Researcher: The surface of the target that the binder covers is mostly greasy: a loop with Leu74, Gly75, Leu76, Val77 and Pro79, then Val106 and Leu107, and a helix offering Gly138, Arg141, Leu142 and Ala145. Arg141 supplies a positive charge. The target is carbon monoxide dehydrogenase, perhaps only one domain of it, and the binder is a small protein whose helices 1 and 3 do most of the covering.
Target sequence: MAAGDYFRPDGAKKTHGEALSGMDFGGRYLFGARRGDVWGALNDTDILRAVIPGCEYIAWTGPHTLDLSIRVHLGLVRPVFAGDLTLSNVRPAESYTLAGRGRGGVLGLAQGAADITLADAEGGTLLVFAAAGKADGGVMRLGRALIGRSAQRVIDGFFESIGREMGAGVTALSPPEPSADFDQTFKN
Starting binder: GLQGVAEKMLARMVRALDENDDHESFVAAFEKTRDEAMAELRAQGGTEEEQKLLQKNYELMHRIFLN

Predicted complex (target, then binder):
Amino acid sequence: MAAGDYFRPDGAKKTHGEALSGMDFGGRYLFGARRGDVWGALNDTDILRAVIPGCEYIAWTGPHTLDLSIRVHLGLVRPVFAGDLTLSNVRPAESYTLAGRGRGGVLGLAQGAADITLADAEGGTLLVFAAAGKADGGVMRLGRALIGRSAQRVIDGFFESIGREMGAGVTALSPPEPSADFDQTFKN
Amino acid sequence: GLQGVAEKMLARMVRALDENDDHESFVAAFEKTRDEAMAELRAQGGTEEEQKLLQKNYELMHRIFLN
């Protein structure tokens, strides 16, 4: 079983549908604001810079593209994770797909995508997001450490901070099915 | 210096994550990387305080990457 029976020689990735699920995330949040205001906040780079931990720079580079940089604190070293984001399938104040790539130097590469939807709901706007990503081992491990046992709290905190920056209350709605959805941080 | 050694240590630890596939081999590779980084620091004349800082940084990286 020597060479290449699962993999192409040129490094092109052989895919099996279920093997690509990687790290998956999701959440539901009720914002005490109208959809247009929530939409504006999600696309406000001043708000995003304030709420993304370690973000040193985020700016639009085109009508549907952003660049950003995040400083990761690993004690004596603080590498910069540089990335770009592309918005697609944009329906203003309703939904969009966010696709991203990141370069963390020695940490490696990452990429991911998220679907975000906004809908009217009792008390304001229901935001639902679903995201998936993959990364080189170092970035993946760093991401799992940040997401680990407290992954939902970190994600909740991000949306709660957006609410604070825009002046709206945010309620994280009940977590995904806890018996099936969490992979415990005790597993690698 | 201390910073440069720590950067090399990070790079080697990340490579170990790519080159190994079970917990025991990760730990062994990480410990080897720590020992190599400490030896490099000492060879550069690193002080006892700098060695303690490097060890502390290794422990942080270990928690991040293996927990």
């Amino acid at each position: 079983m020597a060479a290449g029976d699962y993999f192409r020689p040129d490094g092109a990735k052989k895919t099996h549908g279920e093997a690509l699920s990687g790290m998956d995330f999701g959440g539901r949040y009720l914002f005490g604001a109208r959809r247009g205001d929530v939409w504006g906040a999600l696309n406000d780079t001043d708000i995003l810079r304030a709420v993304i931990p370690g973000c040193e720079y985020i700016a639009w580079t085109g009508p549907h593209t952003l660049d950003l940089s995040i400083r990761v604190h690993l004690g004596l070293v603080r590498p910069v994770f540089a990335g770009d984001l592309t918005l697609s399938n944009v329906r203003p104040a309703e939904s969009y797909t966010l696709a991203g790539r990141g370069r963390g130097g020695v940490l490696g590469l990452a990429q991911g995508a998220a679907d975000i939807t906004l809908a009217d709901a009792e008390g304001g706007t229901l935001l639902v997001f679903a995201a998936a990503g993959k990364a080189d081992g170092g970035v993946m491990r760093l991401g799992r450490a940040l997401i680990g046992r407290s992954a939902q709290r970190v994600i909740d905190g991000f949306f709660e901070s957006i609410g604070r920056e825009m002046g709206a209350g945010v309620t994280a709605l009940s977590p995904p099915e806890p018996s099936a959805d969490f992979d415990q941080t005790f597993k690698n | 210096g201390l910073q440069g050694v720590a950067e090399k240590m990070l790079a080697r630890m990340v490579r170990a994550l790519d080159e190994n596939d079970d917990h025991e081999s990760f730990v062994a590779a990480f410990e080897k990387t720590r020992d190599e980084a400490m030896a490099e620091l000492r060879a550069q004349g690193g002080t006892e305080e700098e060695q303690k800082l490097l060890q502390k940084n290794y422990e942080l990286m270990h928690r991040i990457f293996l927990n």

Modeller: Every structure here is a computed model, and "better" or "worse" reflects a predicted interface score, not a measured affinity. Whether any of these designs really binds is unknown.

Researcher: Start with Q3D + L53T. In the binder, Gln3's side chain hydrogen-bonds to the backbone of target Leu76, while Leu53 only grazes Leu76. Does this mutant bind more tightly or more loosely than the incumbent?

Modeller: More loosely, by prediction, so the incumbent stays. Asp3 loses the hydrogen bond and merely brushes Leu76, though Thr53 now sits against that leucine. Aspartate is shorter and charged, which probably suits this spot less well.

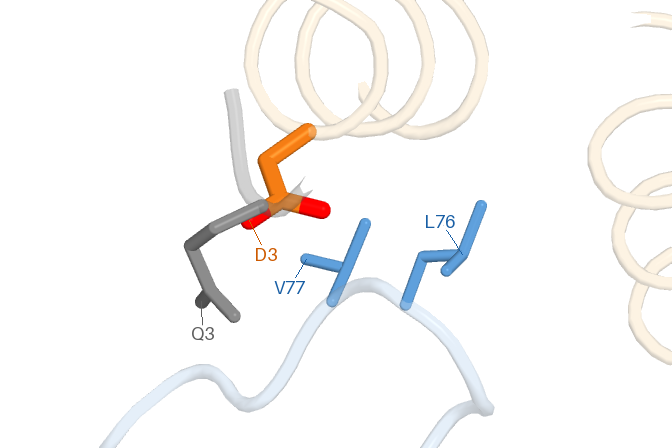
Q3D beside target residues Leu76 and Val77, with the old side chain gray, the new one orange and the target blue. Dashes in these pictures mark polar contacts in a single prediction; the discussion ignores those that don't recur across predictions.

Researcher: Would Q3W + L60V tighten or loosen the grip? Gln3 still has its hydrogen bond to Leu76, and Leu60, on helix 3, rests against Leu74.

Modeller: Loosen it, the model predicts; the incumbent stays. Trp3 covers Leu76 but without the hydrogen bond, and Val60 just grazes Leu74 and Gly75. Asn57 also loses a hydrogen bond to Leu74's backbone. Valine's smaller side chain may explain the thinner contact at 60.

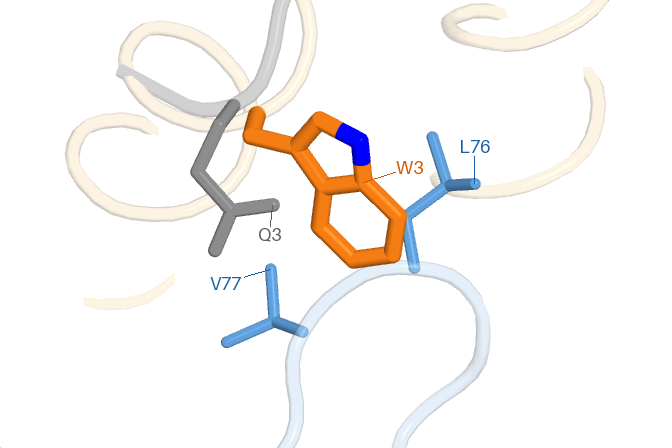
Q3W beside target residues Leu76 and Val77.

Researcher: Is binding preserved, improved or reduced following L60E + M61S + F65M + L66K? All four are on helix 3. Leu60 touches Leu74, Met61 touches Val77, and Leu66 grazes Arg141. Phe65 lies against Gly138, and its backbone hydrogen-bonds to Arg141.

Modeller: Greatly reduced, by prediction, and the incumbent stays. The model can't place this mutant reliably, so there are no new contacts to read. A likely factor is the loss of greasy side chains to charged and polar ones, but four substitutions together don't show which matters most.

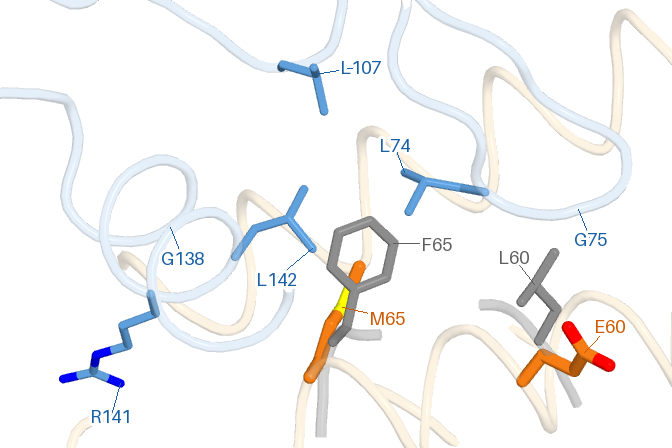
L60E and F65M near target residues Leu74, Leu107, Gly138, Arg141 and Leu142.

Researcher: Quick sanity check on L10F + F26Q: gain, loss or wash? Leu10 touches Leu74, Val77, Val106 and Leu107. Phe26, on helix 2, lies against Arg141.

Modeller: A predicted gain, so Phe10 and Gln26 are carried forward. Phe10 keeps all four contacts and adds Pro79, while Gln26 only grazes Arg141. Nearby, Val14 gains Val106 and Phe65 gains Leu107, though Asn57 loses Gly75. The larger aromatic ring probably fills the greasy site better, but the pair was never split.

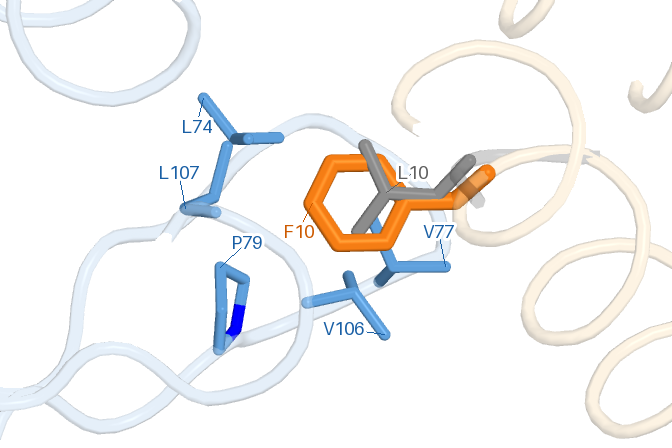
L10F among target residues Leu74, Val77, Pro79, Val106 and Leu107.

Researcher: Next, L54P + N57G. Leu54 just grazes Leu76. Asn57's side chain hydrogen-bonds to Leu74's backbone and rests on Leu76. Tighter or looser than the incumbent?

Modeller: Much looser, by prediction; the incumbent stays. Neither new residue holds a steady contact. Leu53 picks up Leu76, but Glu7 and Met61 let go of Val77, and Phe65's backbone loses its hydrogen bond to Arg141. Proline tends to disrupt helices and glycine has no side chain to offer, so either could contribute.

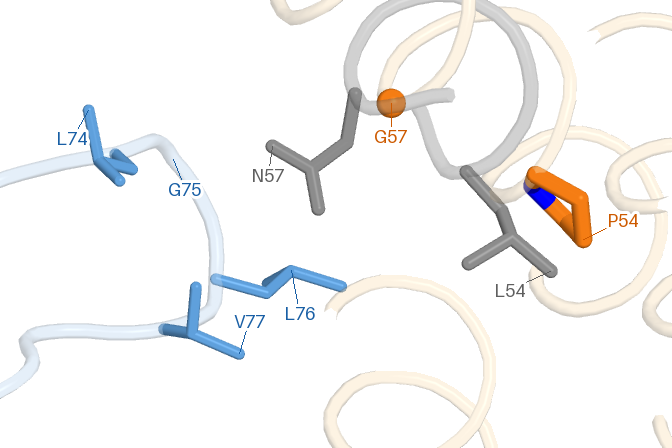
L54P and N57G near target residues Leu74, Gly75, Leu76 and Val77.

Researcher: Would Q26P + F65L tighten or loosen the grip? Gln26 grazes Arg141. Phe65 covers Leu107, Gly138 and Arg141, and its backbone hydrogen-bonds to Arg141.

Modeller: Loosen it, as predicted, so the incumbent stays. Leu65 keeps the backbone hydrogen bond but none of the side-chain contacts. Pro26 touches nothing steadily, and Val14 loses Val106. Leucine is probably too small to replace the phenylalanine ring.

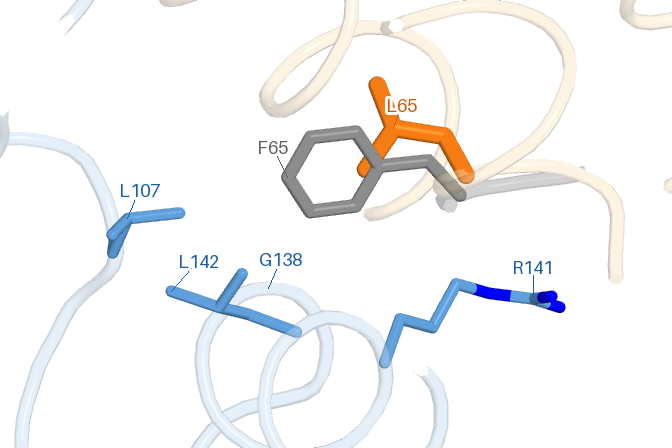
F65L near target residues Leu107, Gly138, Arg141 and Leu142.

Researcher: On helix 1, Ala6 sits against Leu76 and Glu7 against Val77. Is binding preserved, improved or reduced following A6R + E7N?

Modeller: Greatly reduced, by prediction, and the incumbent stays. No trustworthy placement emerges, so the new contacts are unknown. Arginine is long and charged where a small alanine met a leucine, which is a plausible cause, though Asn7 may share it.

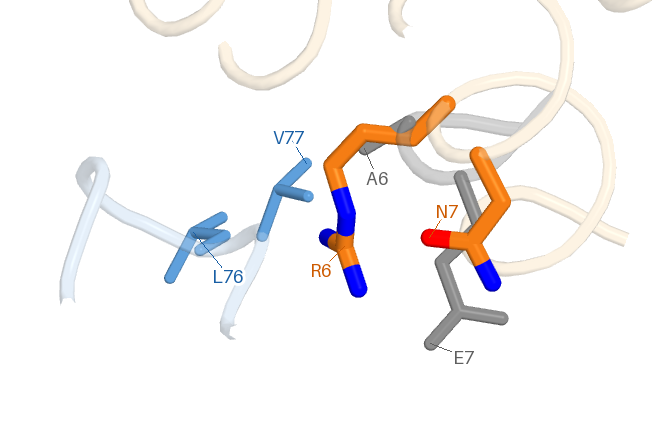
A6R and E7N near target residues Leu76 and Val77.

Researcher: Sanity check on L2H + Q3F: gain, loss or wash? Leu2 rests on Leu76, and Gln3 hydrogen-bonds to Leu76's backbone.

Modeller: A predicted loss; the incumbent stays. His2 has no steady contact. Phe3 covers Leu76 but can't replace the side-chain hydrogen bond, and Met61 trades Val77 for Leu74. Greasy contact at position 3 apparently doesn't make up for what the pair gives away.

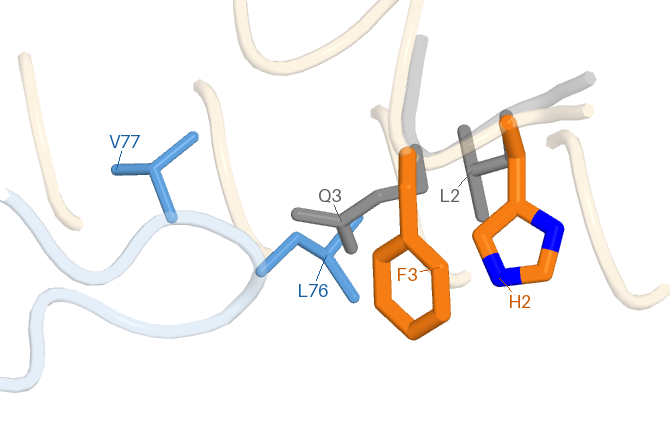
L2H and Q3F near target residues Leu76 and Val77.

Researcher: Does E7F + N57S bind more tightly or more loosely? Glu7 touches Val77. Asn57 hydrogen-bonds to Leu74's backbone and touches Leu76.

Modeller: More loosely, the model predicts, so the incumbent stays. Phe7 still meets Val77 and Ser57 still meets Leu76, but the hydrogen bond to Leu74 is gone. Serine's shorter side chain may be the reason.

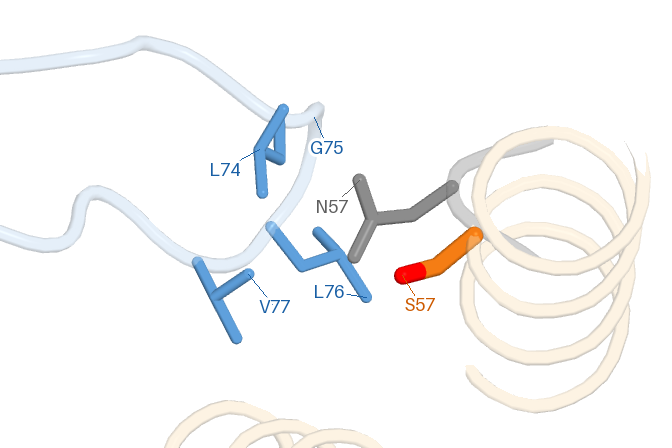
N57S near target residues Leu74, Gly75, Leu76 and Val77.

Researcher: Would V14I + M61F tighten or loosen the grip? Val14 touches Val106 and Leu107, and Met61 touches Val77.

Modeller: Tighten it, by prediction; Ile14 and Phe61 join the incumbent. Both keep the contacts of the residues they replace, and Asn57 regains Gly75. The contacts explain little of the gain, though isoleucine's extra bulk may suit this greasy site.

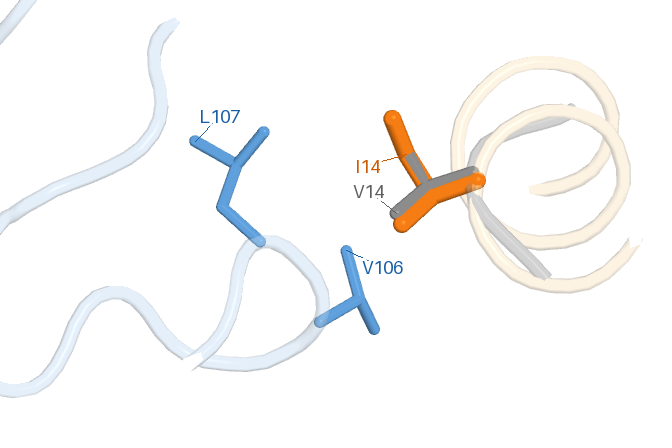
V14I near target residues Val106 and Leu107.

Researcher: Is binding preserved, improved or reduced following F10L + N57W? Phe10 spans Leu74, Val77, Pro79, Val106 and Leu107. Asn57 hydrogen-bonds to the backbones of Leu74 and Leu76 and touches Gly75 and Leu76.

Modeller: Greatly reduced, by prediction; the incumbent stays. Leu10 only grazes Leu74, Val77 and Leu107. Trp57 keeps the hydrogen bond to Leu74 and touches Leu76 and Val77, but Ile14 loses Val106, Leu60 loses Leu74 and Phe61 loses Val77. The size changes at both positions probably upset the fit.

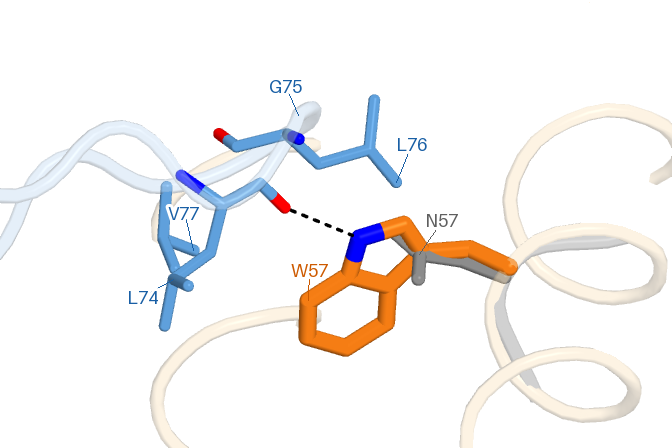
N57W near target residues Leu74, Gly75, Leu76 and Val77, with the old binder laid onto the new pose.

Researcher: Sanity check on Q26E + F61L + H62K + I64V: gain, loss or wash? Gln26 grazes Arg141, Phe61 touches Val77, His62 touches nothing steadily, and Ile64 rests on Leu142 and Ala145.

Modeller: A predicted gain, and all four substitutions are carried forward. Glu26 forms a salt bridge with Arg141, a natural match of opposite charges. Leu61 moves to Leu74, Val64 keeps both contacts, and Lys62 still touches nothing. Phe65 loses Arg141. The salt bridge is a likely contributor, not a proven one.

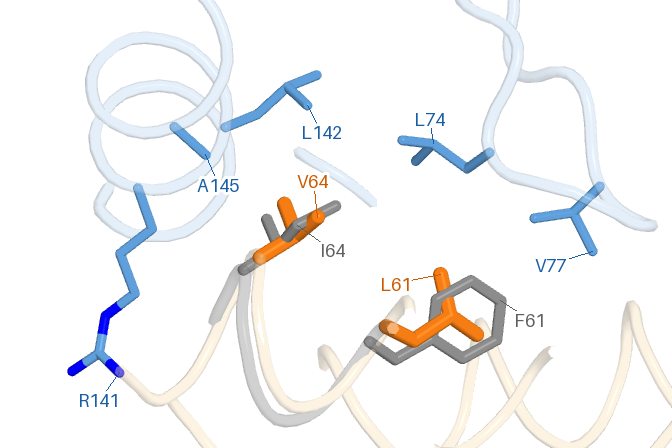
F61L and I64V near target residues Leu74, Val77, Arg141, Leu142 and Ala145.

Researcher: Take A6L + E26D + V64R + F65H. Ala6 touches Leu76, Glu26 holds its salt bridge with Arg141, and Val64 covers Leu142 and Ala145. Phe65 covers Leu74, Leu107, Gly138 and Leu142, with its backbone hydrogen bond to Arg141. Tighter or looser?

Modeller: Much looser, by prediction; the incumbent stays. The model finds no dependable placement, so no contacts can be compared. Arg64 would bring charge to a greasy patch, a plausible problem, but the four substitutions can't be separated.

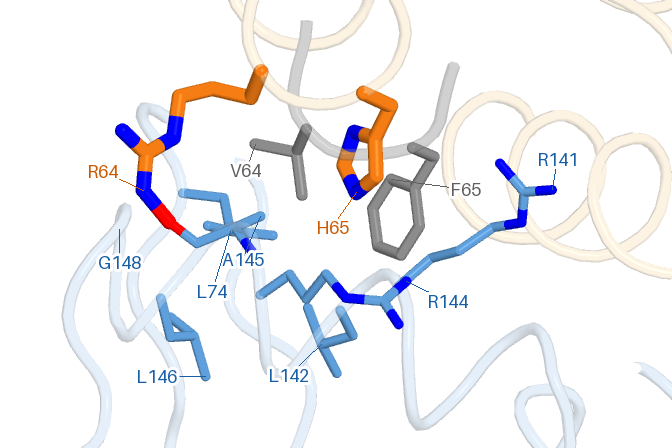
V64R and F65H near target residues Leu74, Arg141, Leu142, Arg144 and Ala145.

Researcher: Would A43E + Q51M + N57Q + V64I tighten or loosen the grip? Ala43 and Gln51 lack steady contacts. Asn57 hydrogen-bonds to Leu74's backbone and touches Gly75 and Leu76, and Val64 touches Leu142 and Ala145.

Modeller: Neither, by prediction; it scores about the same, and the incumbent stays. Gln57 hydrogen-bonds to the backbones of both Leu74 and Leu76 and keeps the other contacts. Ile64 matches Val64, Phe65 regains Arg141, and positions 43 and 51 remain uninvolved. Glutamine carries the same amide group as asparagine, which probably helps it stand in.

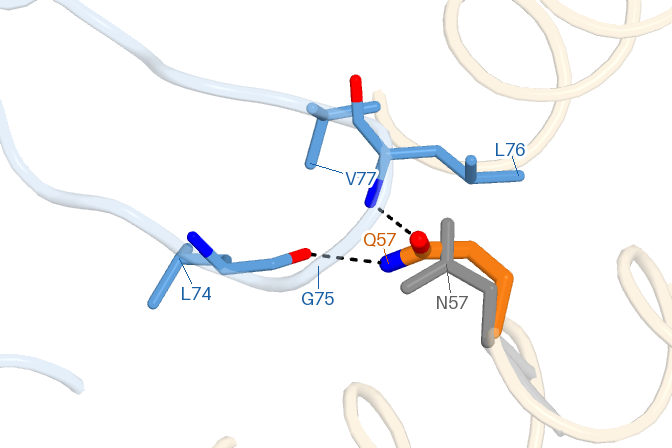
N57Q near target residues Leu74, Gly75, Leu76 and Val77, with the old binder laid onto the new pose.

Researcher: Is binding preserved, improved or reduced following N57L + L60V? Asn57 has the contacts just described, and Leu60 rests on Leu74.

Modeller: Reduced, by prediction, so the incumbent stays. Leu57 touches Leu76 and Val77 but cannot make the side-chain hydrogen bond, and Val60 only grazes Leu74. Both losses may matter.

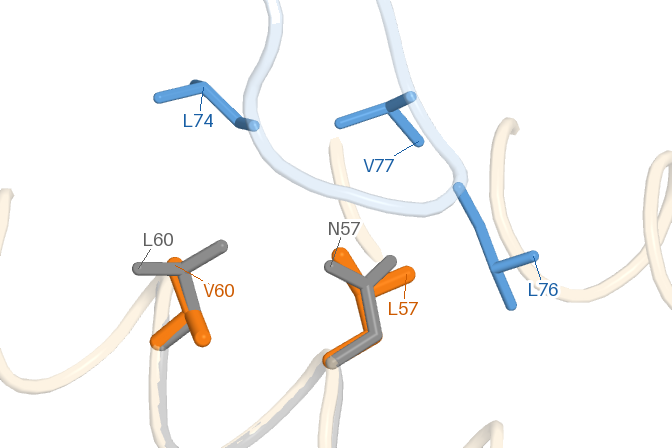
N57L and L60V near target residues Leu74, Leu76 and Val77, with the old binder laid onto the new pose.

Researcher: Sanity check on A11T + L54I: gain, loss or wash? Ala11 grazes Val106 and Leu54 grazes Leu76.

Modeller: A wash, by prediction; the incumbent stays. Both new residues graze the same partners, though Phe10 loses Leu74. Light contacts before and after fit a small effect.

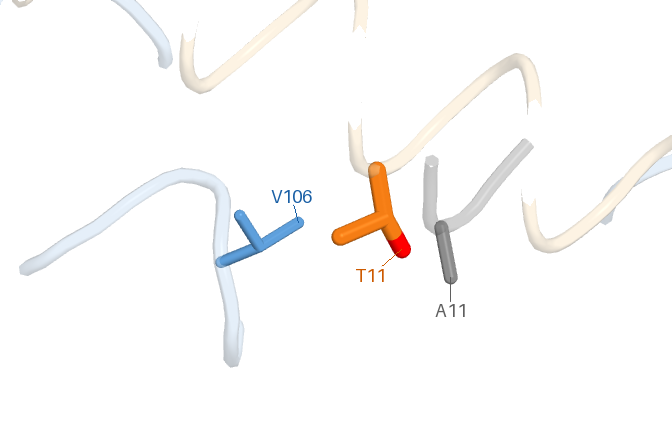
A11T near target residue Val106.

Researcher: And F10Y + L17Y? Phe10 still spans its five target residues, and Leu17 lies against Arg141. Tighter or looser?

Modeller: Much looser, by prediction; the incumbent stays. The whole pose shifts. Tyr10 keeps only Val77 and Pro79. Tyr17 gains contacts and hydrogen bonds with the target's Lys14 and His16, plus a hydrogen bond to Arg141. Asn20's backbone also bonds to Lys14, and Glu26 swaps Arg141 for Lys14. Ile14 loses Leu107 and Val64 loses Ala145. The new polar contacts apparently don't repay the lost greasy ones.

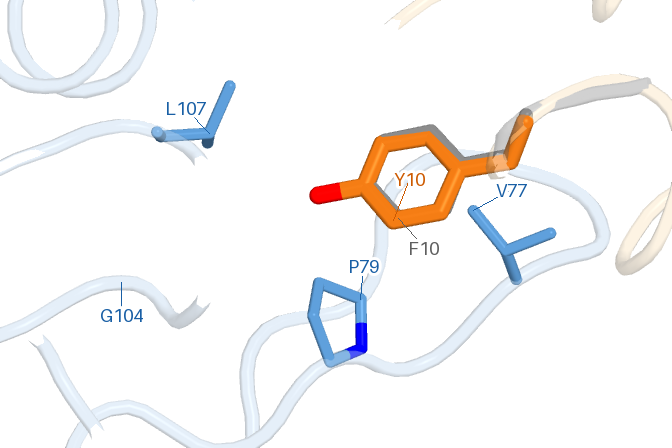
F10Y near target residues Val77, Pro79, Gly104 and Leu107, with the old binder laid onto the new pose.

Researcher: So which design stands at the end?

Modeller: The incumbent from the Q26E + F61L + H62K + I64V mutant, predicted to be far better than the start. It differs from the start by L10F, V14I, F26E, M61L, H62K and I64V.
Final binder: GLQGVAEKMFARMIRALDENDDHESEVAAFEKTRDEAMAELRAQGGTEEEQKLLQKNYELLKRVFLN

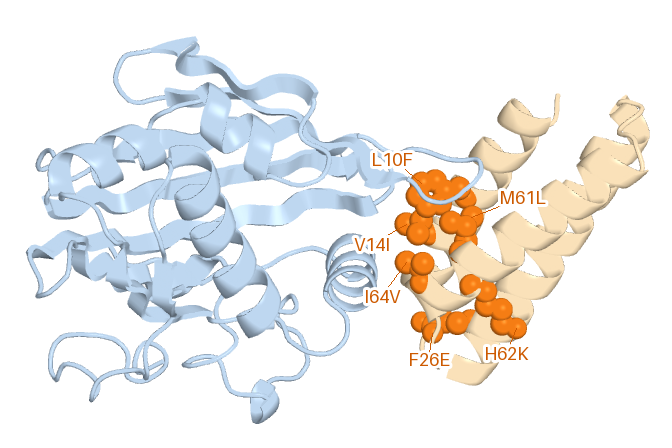
The whole final complex, with the target pale blue, the binder pale orange and the side chains that differ from the start shown as orange spheres.

Researcher: What does this target want from a binder?

Modeller: The predictions favor a greasy core with a few well-placed polar groups. Phenylalanine looks best at 10 and 65: leucine or tyrosine at 10, and methionine, leucine or histidine at 65, all appear in weaker mutants. Leucine suits 60, where valine and glutamate fare worse in company. Position 61 accepts methionine, phenylalanine or leucine, position 14 valine or isoleucine, and position 64 isoleucine or valine.

Keep Gln3, since aspartate, tryptophan and phenylalanine there all lose its hydrogen bond. At 57, asparagine or glutamine can reach the loop's backbone; glycine, serine, leucine and tryptophan all come with losses. Glutamate at 26 pairs with Arg141. Leu2, Ala6, Glu7 and Leu17 are also best left alone on this evidence.

Avoid charge against the leucines, proline within helix 3, and trading a backbone-reaching side chain for mere grease. Most substitutions were tried in groups, so these are leanings, not isolated effects.